# Fitting a minibinder to a Hahella histidine phosphatase family protein

The target is a histidine phosphatase family protein from an unclassified Hahella, and the sequence used here may be just one domain of it.

Target sequence: MDSMKVILARHGQTVWNQQGRLQGRLNSDLTDQGKAQADRLATEVKQYRFAKVYSSPAIRCMETCKVISPDFEINDLLQEQNFGSYEGLSLHDIDRRDPSARAIIRGEHPSAKACRNAESLLQVAHRANRFLDMVSSNHRHNETILVLTHGNFLKALIWWIHAQDQASASQYTHFNCAYSEITYSNNEWTVSFWGKASHLIGVL

Starting binder, 81 residues in three helices: KKMSEEELIEFVVELVMEFIRQDDELNADFSPVQIQQIRDMIRDLLKKYGNLDEETLEKLTEEILEIVLEEMKKEKKGFSQ

Folding the sequences together gives this model.
């Protein structure tokens, strides 16, 4: 049985994660906790031999990725959902003042945009699929790939893999520096596990 | 380590609660995916800190999960009853 594995990870905690502020295409620095999470993730994934490492161009992803591997390739398809005019705003304030936009941002309505200059989650899913097509075409069976990306990118990706069976993708949350595995075989992606985080907890 | 079953439960509950409190995306009613993520954390921690057969591991995993979910529900709702 020939299969390829992709290990998917979310960047470490940032200042805006800690403050509850929406980032999208904007950026904030990794916190000290975010850096510690990256260290723990690096130790955890030493169990794999990666044929290739890809990262979102977001600084928070590159800074997380540098802890894991000295070499990685930037891929623009891996960027976070663009949230347009909502970027930088407090999630709490958005929830209070514009709850329908917050629901869209949470992934409850994948075809909708939070505002005119934002992406829908469906648009993110389409570019996630293009990334998966590239990876399945360019890598051999039995290879393992690491991908550093973002929370809503991951929501879009798993929602797409499940063939959009559910109207909402909001349940597919992913902790900072948690990781997931998807497997390609028989021209099909399947999820092996999602959001493994035990390496982030307890005494090392 | 020489933790009793009760001590092990308390220890794992505290570790999981401390971790969960750091992530504001878990501040609403939990979805099935979120519940499974928490369950998997608990199982892994029990394996790491306990020396449990499979039946006891699964029993304690579900017991601790119930405690964690109840405590998180209380914390996020305040006293809305």
């Amino acid at each position: 049985m020939d299969s390829m594995k992709v290990i998917l990870a979310r960047h470490g905690q940032t200042v805006w994660n800690q403050q509850g502020r929406l980032q999208g295409r904007l950026n904030s620095d990794l916190t000290d906790q975010g850096k510690a999470q990256a260290d723990r993730l690096a130790t955890e994934v030493k169990q794999y031999r990666f044929a290739k490492v890809y990262s979102s161009p977001a600084i928070r992803c590159m800074e997380t990725c540098k802890v894991i591997s000295p070499d990685f390739e930037i891929n623009d398809l891996l960027q976070e959902q663009n949230f347009g005019s909502y970027e930088g705003l407090s999630l709490h304030d958005i929830d209070r003042r514009d709850p329908s936009a917050r629901a869209i941002i949470r992934g409850e309505h994948p075809s909708a945009k939070a505002c005119r200059n934002a992406e829908s989650l469906l648009q993110v899913a389409h570019r996630a699929n293009r990334f998966l097509d590239m990876v399945s075409s360019n890598h051999r069976h039995n290879e393992t790939i690491l991908v550093l990306t973002h929370g809503n990118f991951l929501k879009a990706l798993i929602w797409w893999i499940h063939a959009q069976d559910q109207a909402s993708a909001s349940q597919y949350t992913h902790f900072n520096c948690a990781y997931s595995e998807i497997t390609y075989s028989n021209n099909e992606w399947t999820v092996s596990f999602w959001g493994k985080a035990s390496h982030l907890i307890g005494v090392l | 380590k020489k933790m009793s079953e009760e001590e092990l439960i308390e220890f794992v509950v505290e570790l999981v609660m401390e971790f969960i409190r750091q992530d504001d995306e878990l501040n609403a009613d939990f979805s099935p995916v979120q519940i499974q993520q928490i369950r998997d954390m608990i199982r892994d921690l029990l394996k790491k800190y306990g020396n449990l057969d499979e039946e006891t591991l699964e029993k304690l995993t579900e017991e601790i999960l119930e405690i964690v979910l109840e405590e998180m529900k209380k914390e996020k709702k305040g006293f809305s009853q």

The site spans a target loop, Q171 to F175, and the target's C-terminal stretch, A197 to V203. The binder meets it with helix 1, helix 2 and the loop joining them. Every structure and binding outcome here comes from computation, not from experiment.

In each round, a script makes a pair of substitutions in the parent sequence, meaning the best design so far. Only a pair that improves on the parent is carried forward.

## Helix 2 along the target's loop and tail

What happens when the binder takes Q37I and Y49E? The pair is predicted to be harmless, and the parent stays. Binder Q37 hydrogen-bonds to the backbone of target T173, whereas isoleucine lies against target F175 and G195. Binder Y49 bonds to the backbone of target V203, and glutamate finds no lasting partner. Binder K48 also lets go of V203, and binder L15 leaves target G202. The new nonpolar contact may offset these losses.

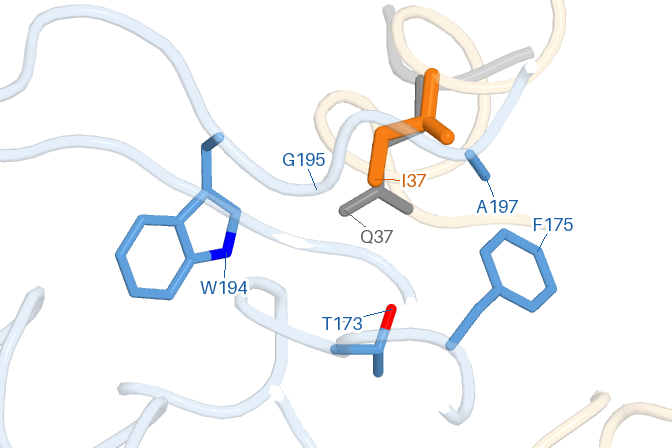
Q37I near target T173, F175 and G195, with the old side chain gray, the new one orange and target residues blue. These views use one predicted model apiece and draw its polar contacts as dashes; the description keeps to bonds found in a majority of the models.

How do P32E and D40E fare? Predicted affinity holds level, so neither is kept. Binder position 32 only grazes target Q171 as proline or glutamate, and neither acid at binder position 40 engages the target. Both seem too peripheral for these changes to matter.

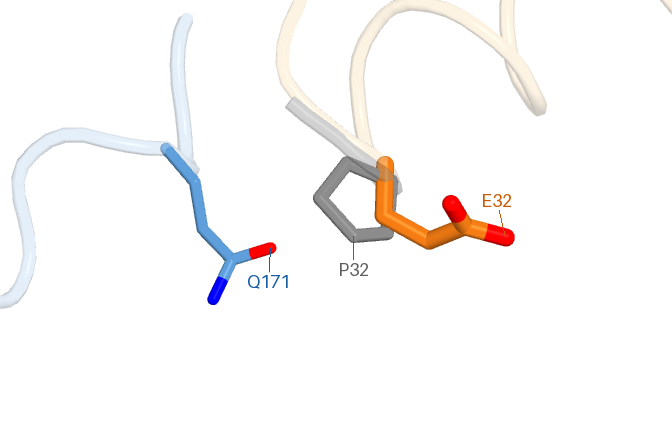
P32E beside target Q171.

## Helix 1 and the surface around target F175

What do F19P and D24T do? They bring a large predicted loss and are dropped. In the parent, binder F19 rests on a hydrophobic patch of target F175, A197, L200 and I201, while binder D24 brushes target N17 and G20. The variant cannot be placed reliably. Proline removes the ring and interrupts helical hydrogen bonding, making it the likelier cause, though it is not tested alone.

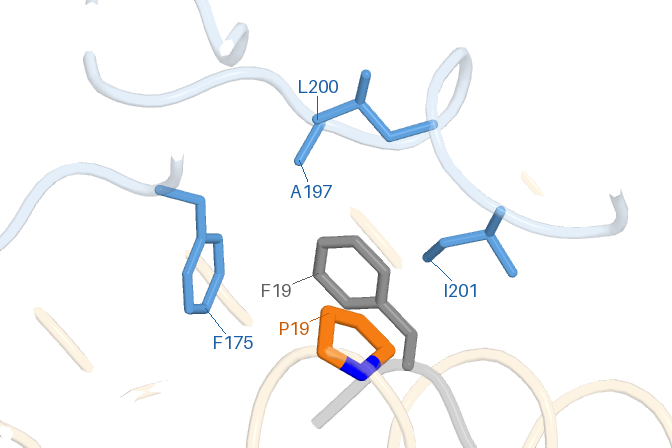
F19P facing target F175, A197, L200 and I201.

And Q22T with L26H? The modelled interaction is about as strong as before, and the parent stands. Binder Q22 hydrogen-bonds to target Q33, while threonine bonds through its backbone to target Q13. Histidine gives up the contact between binder L26 and target F175, and binder K48 loses its bond to target V203. These contacts appear to be replaceable.

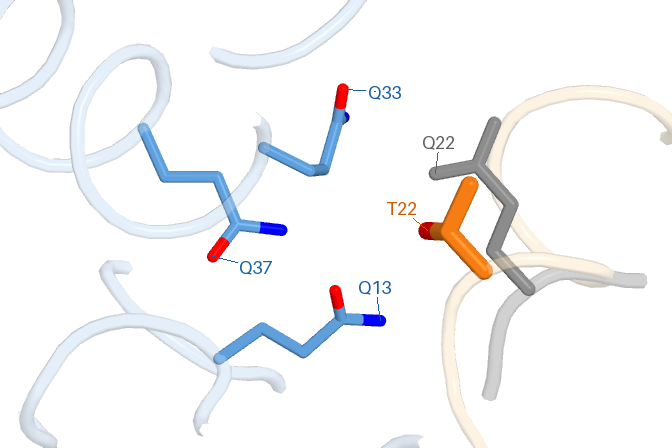
Q22T among target Q13, Q33 and Q37.

What about F19Y and D24L? The pair is predicted to be very harmful and is discarded. No dependable binding mode emerges. Tyrosine keeps the ring of binder F19 but adds a hydroxyl, which may be hard to accommodate against nonpolar target F175, L200 and I201. Leucine in place of the lightly engaged binder D24 could also contribute.

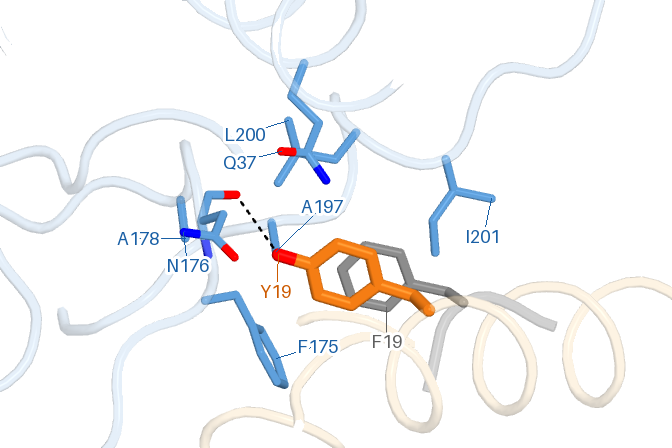
F19Y with target F175, A197, L200 and I201 nearby.

How does the binder respond to E25Y and D44K? Predicted affinity falls sharply, and both are left behind. Binder E25 only skims target K155 and T173 in the parent, while binder D44 sits against target S198 and hydrogen-bonds to it. Lysine reverses that charge and cannot accept the bond. This may explain the loss, but the variant's position is too uncertain to separate the two effects.

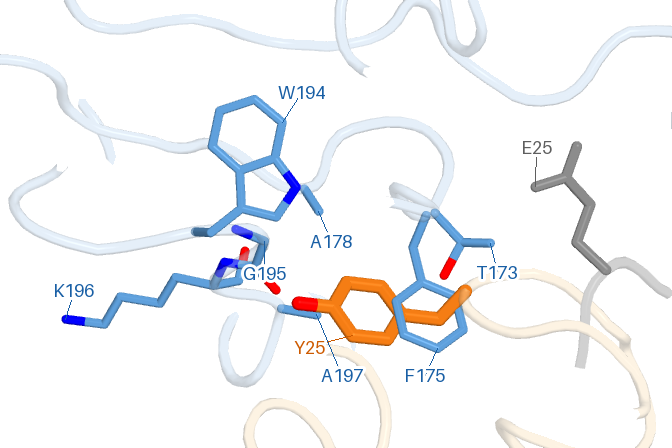
E25Y, laid onto the parent's pose, near target T173, F175 and W194.

## The binder's outer surface and central contacts

What comes of N51D and I67V? The pair is predicted to be neutral, and the parent is unchanged. Binder position 51, in a loop, and position 67, in helix 3, make no persistent target contact before or after, which fits the flat result.

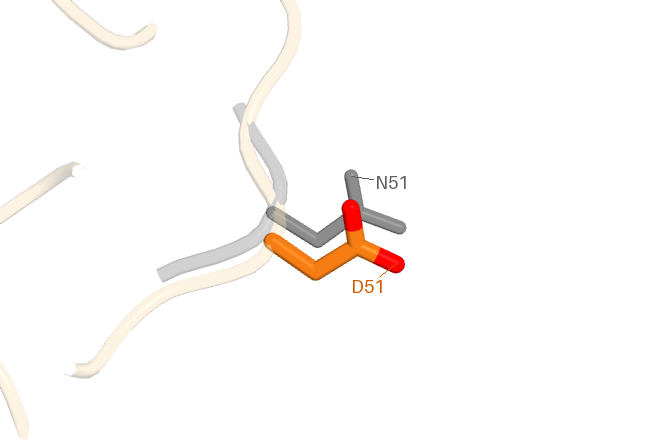
N51D, with no target residue close enough to draw.

Where do F19M and V33S lead? They are predicted to destabilize the complex and are not kept. The variant has no well-defined placement. Methionine is hydrophobic but lacks the flat face that binder F19 offers target F175 and its neighbors. Serine shrinks the nonpolar surface that binder V33 sets against target Q171 and Y172. Either could be responsible.

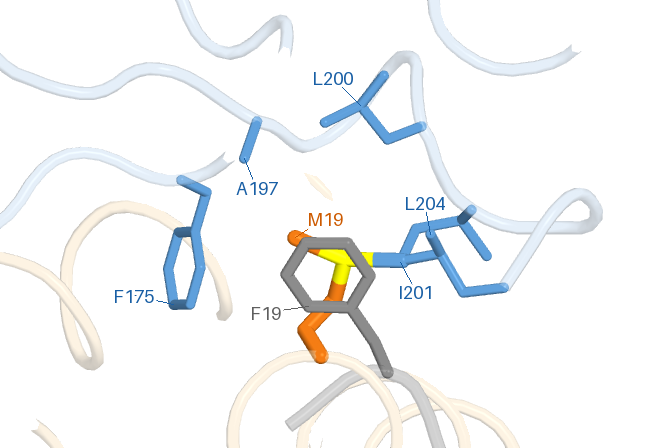
F19M beside target F175, A197, L200 and I201.

What follows from F19V and Q22N? The modelled interaction gets weaker, so the parent remains. Again the binder's location is uncertain. Both side chains shorten, so valine may fail to cover the patch around target F175, and asparagine may fall short of target Q33. Every replacement of binder F19 has accompanied a predicted loss, which suggests that phenylalanine fits especially well, although each came with a second substitution.

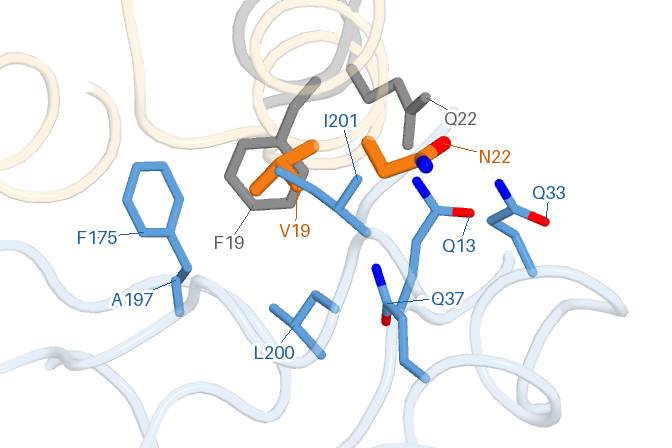
F19V and Q22N, with target F175, L200, I201, Q13 and Q33.

## The connecting loop and its flanking helices

What is the effect of D24P and Q34E? Predicted affinity rises, and this becomes the parent sequence. Where binder D24 brushes target N17 and G20, proline settles against target Q18. Binder Q34 only grazes target Q171 and T173, but glutamate rests on T173 and hydrogen-bonds to it. Binder Q37 gains contact with target F175, while binder D23 leaves F175 and binder K48 releases target V203.

Proline may steady the loop, and a carboxylate is a good acceptor for a threonine, but the credit belongs to the pair. The earlier substitutions at position 24 came with changes to binder F19, so they offer no clean comparison.

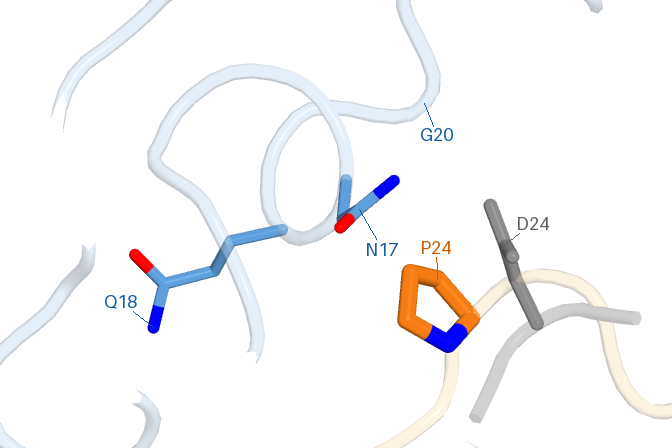
D24P next to target N17, Q18 and G20.

How does the new parent take E25D and L26F? The result is a predicted loss, and neither is retained. Binder E25 now skims target L91, and aspartate instead forms a salt bridge with target R102. Binder F19 adds contact with target A197, but binder positions 26 and 37 both part from target F175. Uncovering that ring may cost more than a salt bridge returns, though losing the L26 contact was tolerated earlier.

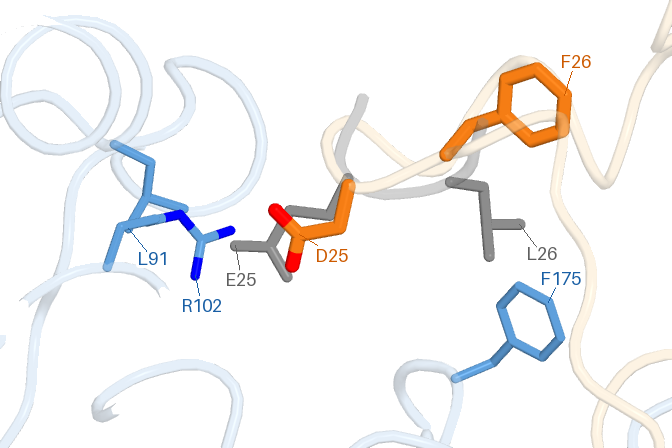
E25D and L26F, with target L91, R102 and F175.

What do L15F and E25N bring? The pair is predicted to destabilize the complex severely and is set aside. No trustworthy arrangement is found. Binder L15 lies against target G202, where a rigid ring might crowd the backbone. Asparagine changes a binder position with only a faint contact to target L91, but its share is unknown.

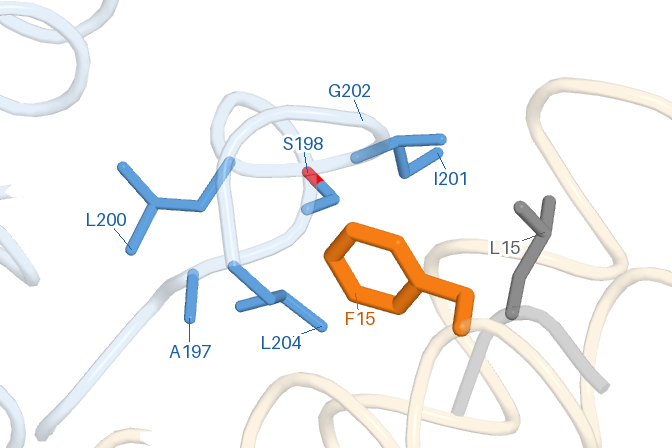
L15F near target L200, I201 and G202.

And if the binder carries I20L and E58K? Predicted affinity falls steeply, so the parent stays. Neither binder I20 in helix 1 nor binder E58 in helix 3 has a regular target partner, yet the variant cannot be docked with any certainty. The contacts do not explain this result.

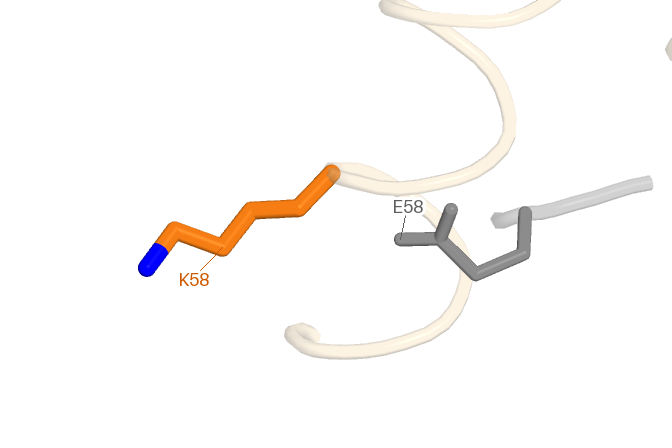
E58K, laid onto the parent's pose, with no target residue close enough to draw.

## Around target I201, Q171 and L91

What happens with L15R and L45N? They are predicted to be harmful and are dropped. Binder position 15 shifts from target G202 to I201, and binder position 45 stays against I201. Binder M41 gains target A197, while binder Y49 loses its bond to target V203. Surrounding an isoleucine with charged and polar groups plausibly makes a poorer match than leucines do, even when the residues still touch.

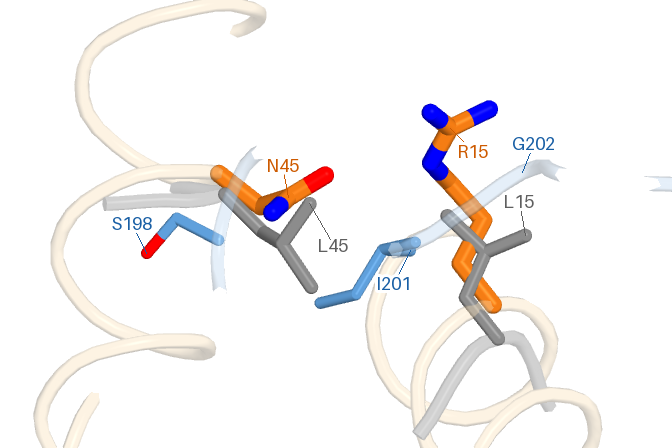
L15R and L45N around target S198, I201 and G202.

How do V33P and G50A turn out? The modelled interaction gets stronger, and both enter the parent sequence. Proline keeps the contacts of binder V33 with target Q171 and Y172, and binder position 50 stays off the interface. Elsewhere, binder L15 moves from target G202 to I201, binder Q37 moves from target F175 to W194, binder F19 gains target A197, and binder M41 leaves target S198.

Proline often suits the first turn of a helix, as here in helix 2, and alanine is less flexible than glycine. Either might help hold the binder in a favorable shape.

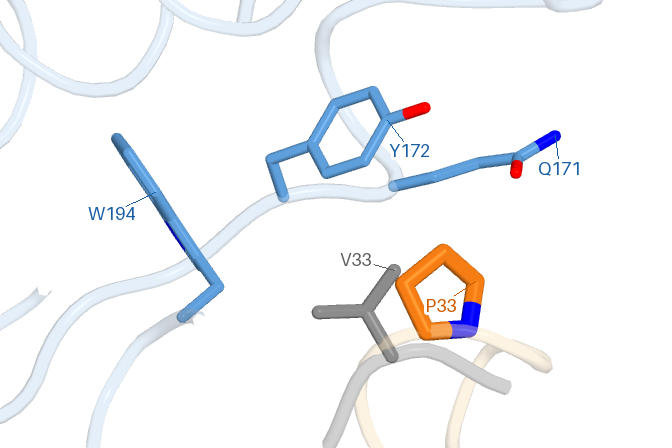
V33P beside target Q171, Y172 and W194.

What about L15I and S31V? They produce a large predicted loss and are not carried forward. In the parent, binder L15 leans on target I201, and binder S31 nestles against target Q171 and hydrogen-bonds to its backbone. Valine has no hydroxyl for such a bond, and isoleucine branches closer to the helix backbone than leucine. Both are plausible causes, but the variant's placement is unresolved.

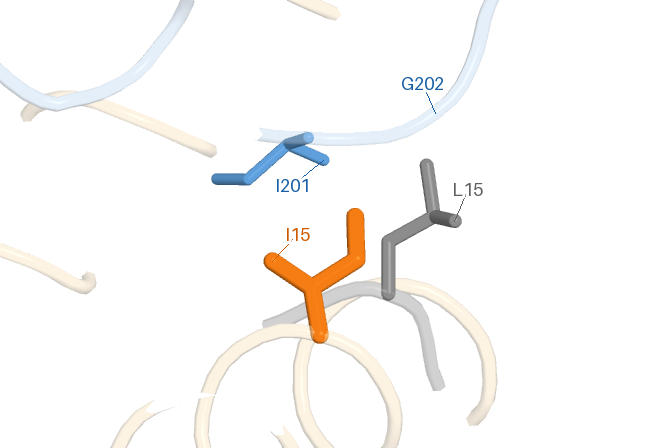
L15I facing target I201 and G202.

What do I20L and E25W do together? They are predicted to be helpful, and both are kept. Binder L20 reaches target F175, which isoleucine did not steadily contact. Binder E25 rests on target L91, whereas tryptophan spreads across target G20, L22, L91, I94, I105 and R106 and hydrogen-bonds to the backbone of G20. Binder L15, P24 and E34 gain target G202, G20 and Q171 respectively, while binder Q37 leaves target W194 and binder L45 leaves target S198.

An indole suits this mostly nonpolar pocket, offering a broad face and an NH donor. Still, neither substitution is isolated. I20L accompanied a large predicted loss alongside E58K, as did the aromatic E25Y alongside D44K, so partners and background seem to matter.

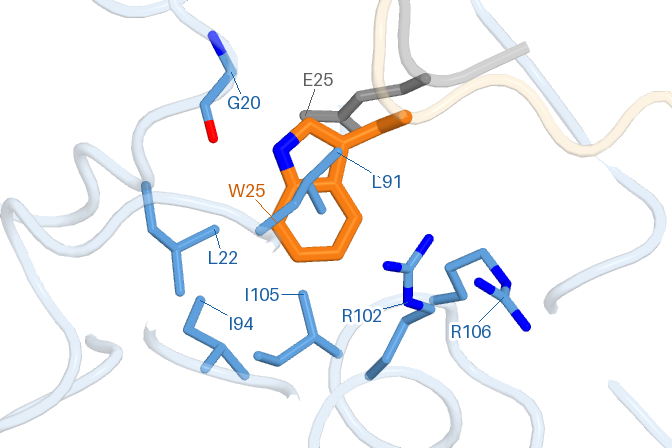
E25W among target G20, L22, L91, I94, I105 and R106.

## What this target wants

The best design carries I20L, D24P, E25W, V33P, Q34E and G50A. Its predicted binding is far better than the starting binder's, and its interface is modelled with confidence.

Final binder sequence: KKMSEEELIEFVVELVMEFLRQDPWLNADFSPPEIQQIRDMIRDLLKKYANLDEETLEKLTEEILEIVLEEMKKEKKGFSQ

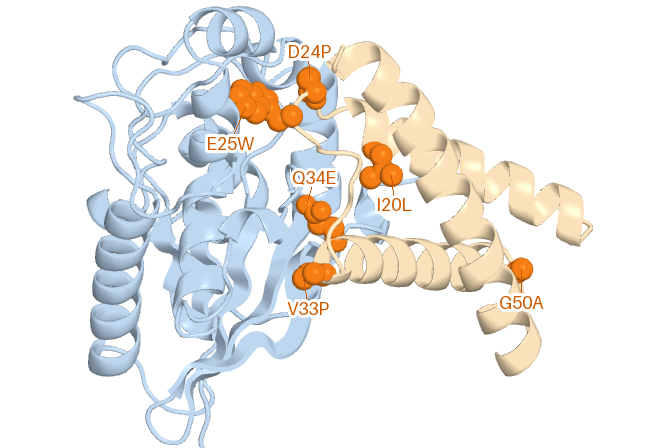
The final complex, with the target pale blue, the binder pale orange and side chains that differ from the start as orange spheres.

The predictions favor a hydrophobic center. Binder F19 covers target F175, A197, L200 and I201, with binder L20 and L26 joining it at F175, and binder L15, M41 and L45 at I201. Next to this, they favor tryptophan at binder position 25, filling the pocket around target L22, L91, I94 and I105.

At the edges, they favor hydrogen-bonding side chains: binder S31 for the backbone of target Q171, binder E34 for target T173, and binder D44 for target S198. Proline appears to suit binder positions 24 and 33. The polar contacts of binder Q22, Q37, K48 and Y49 look more negotiable.

The predictions argue against replacing binder F19 or L15, making binder L45 polar, reversing the charge of binder D44, or removing the hydroxyl of binder S31. Because every substitution is tested in a pair, each of these preferences remains an inference.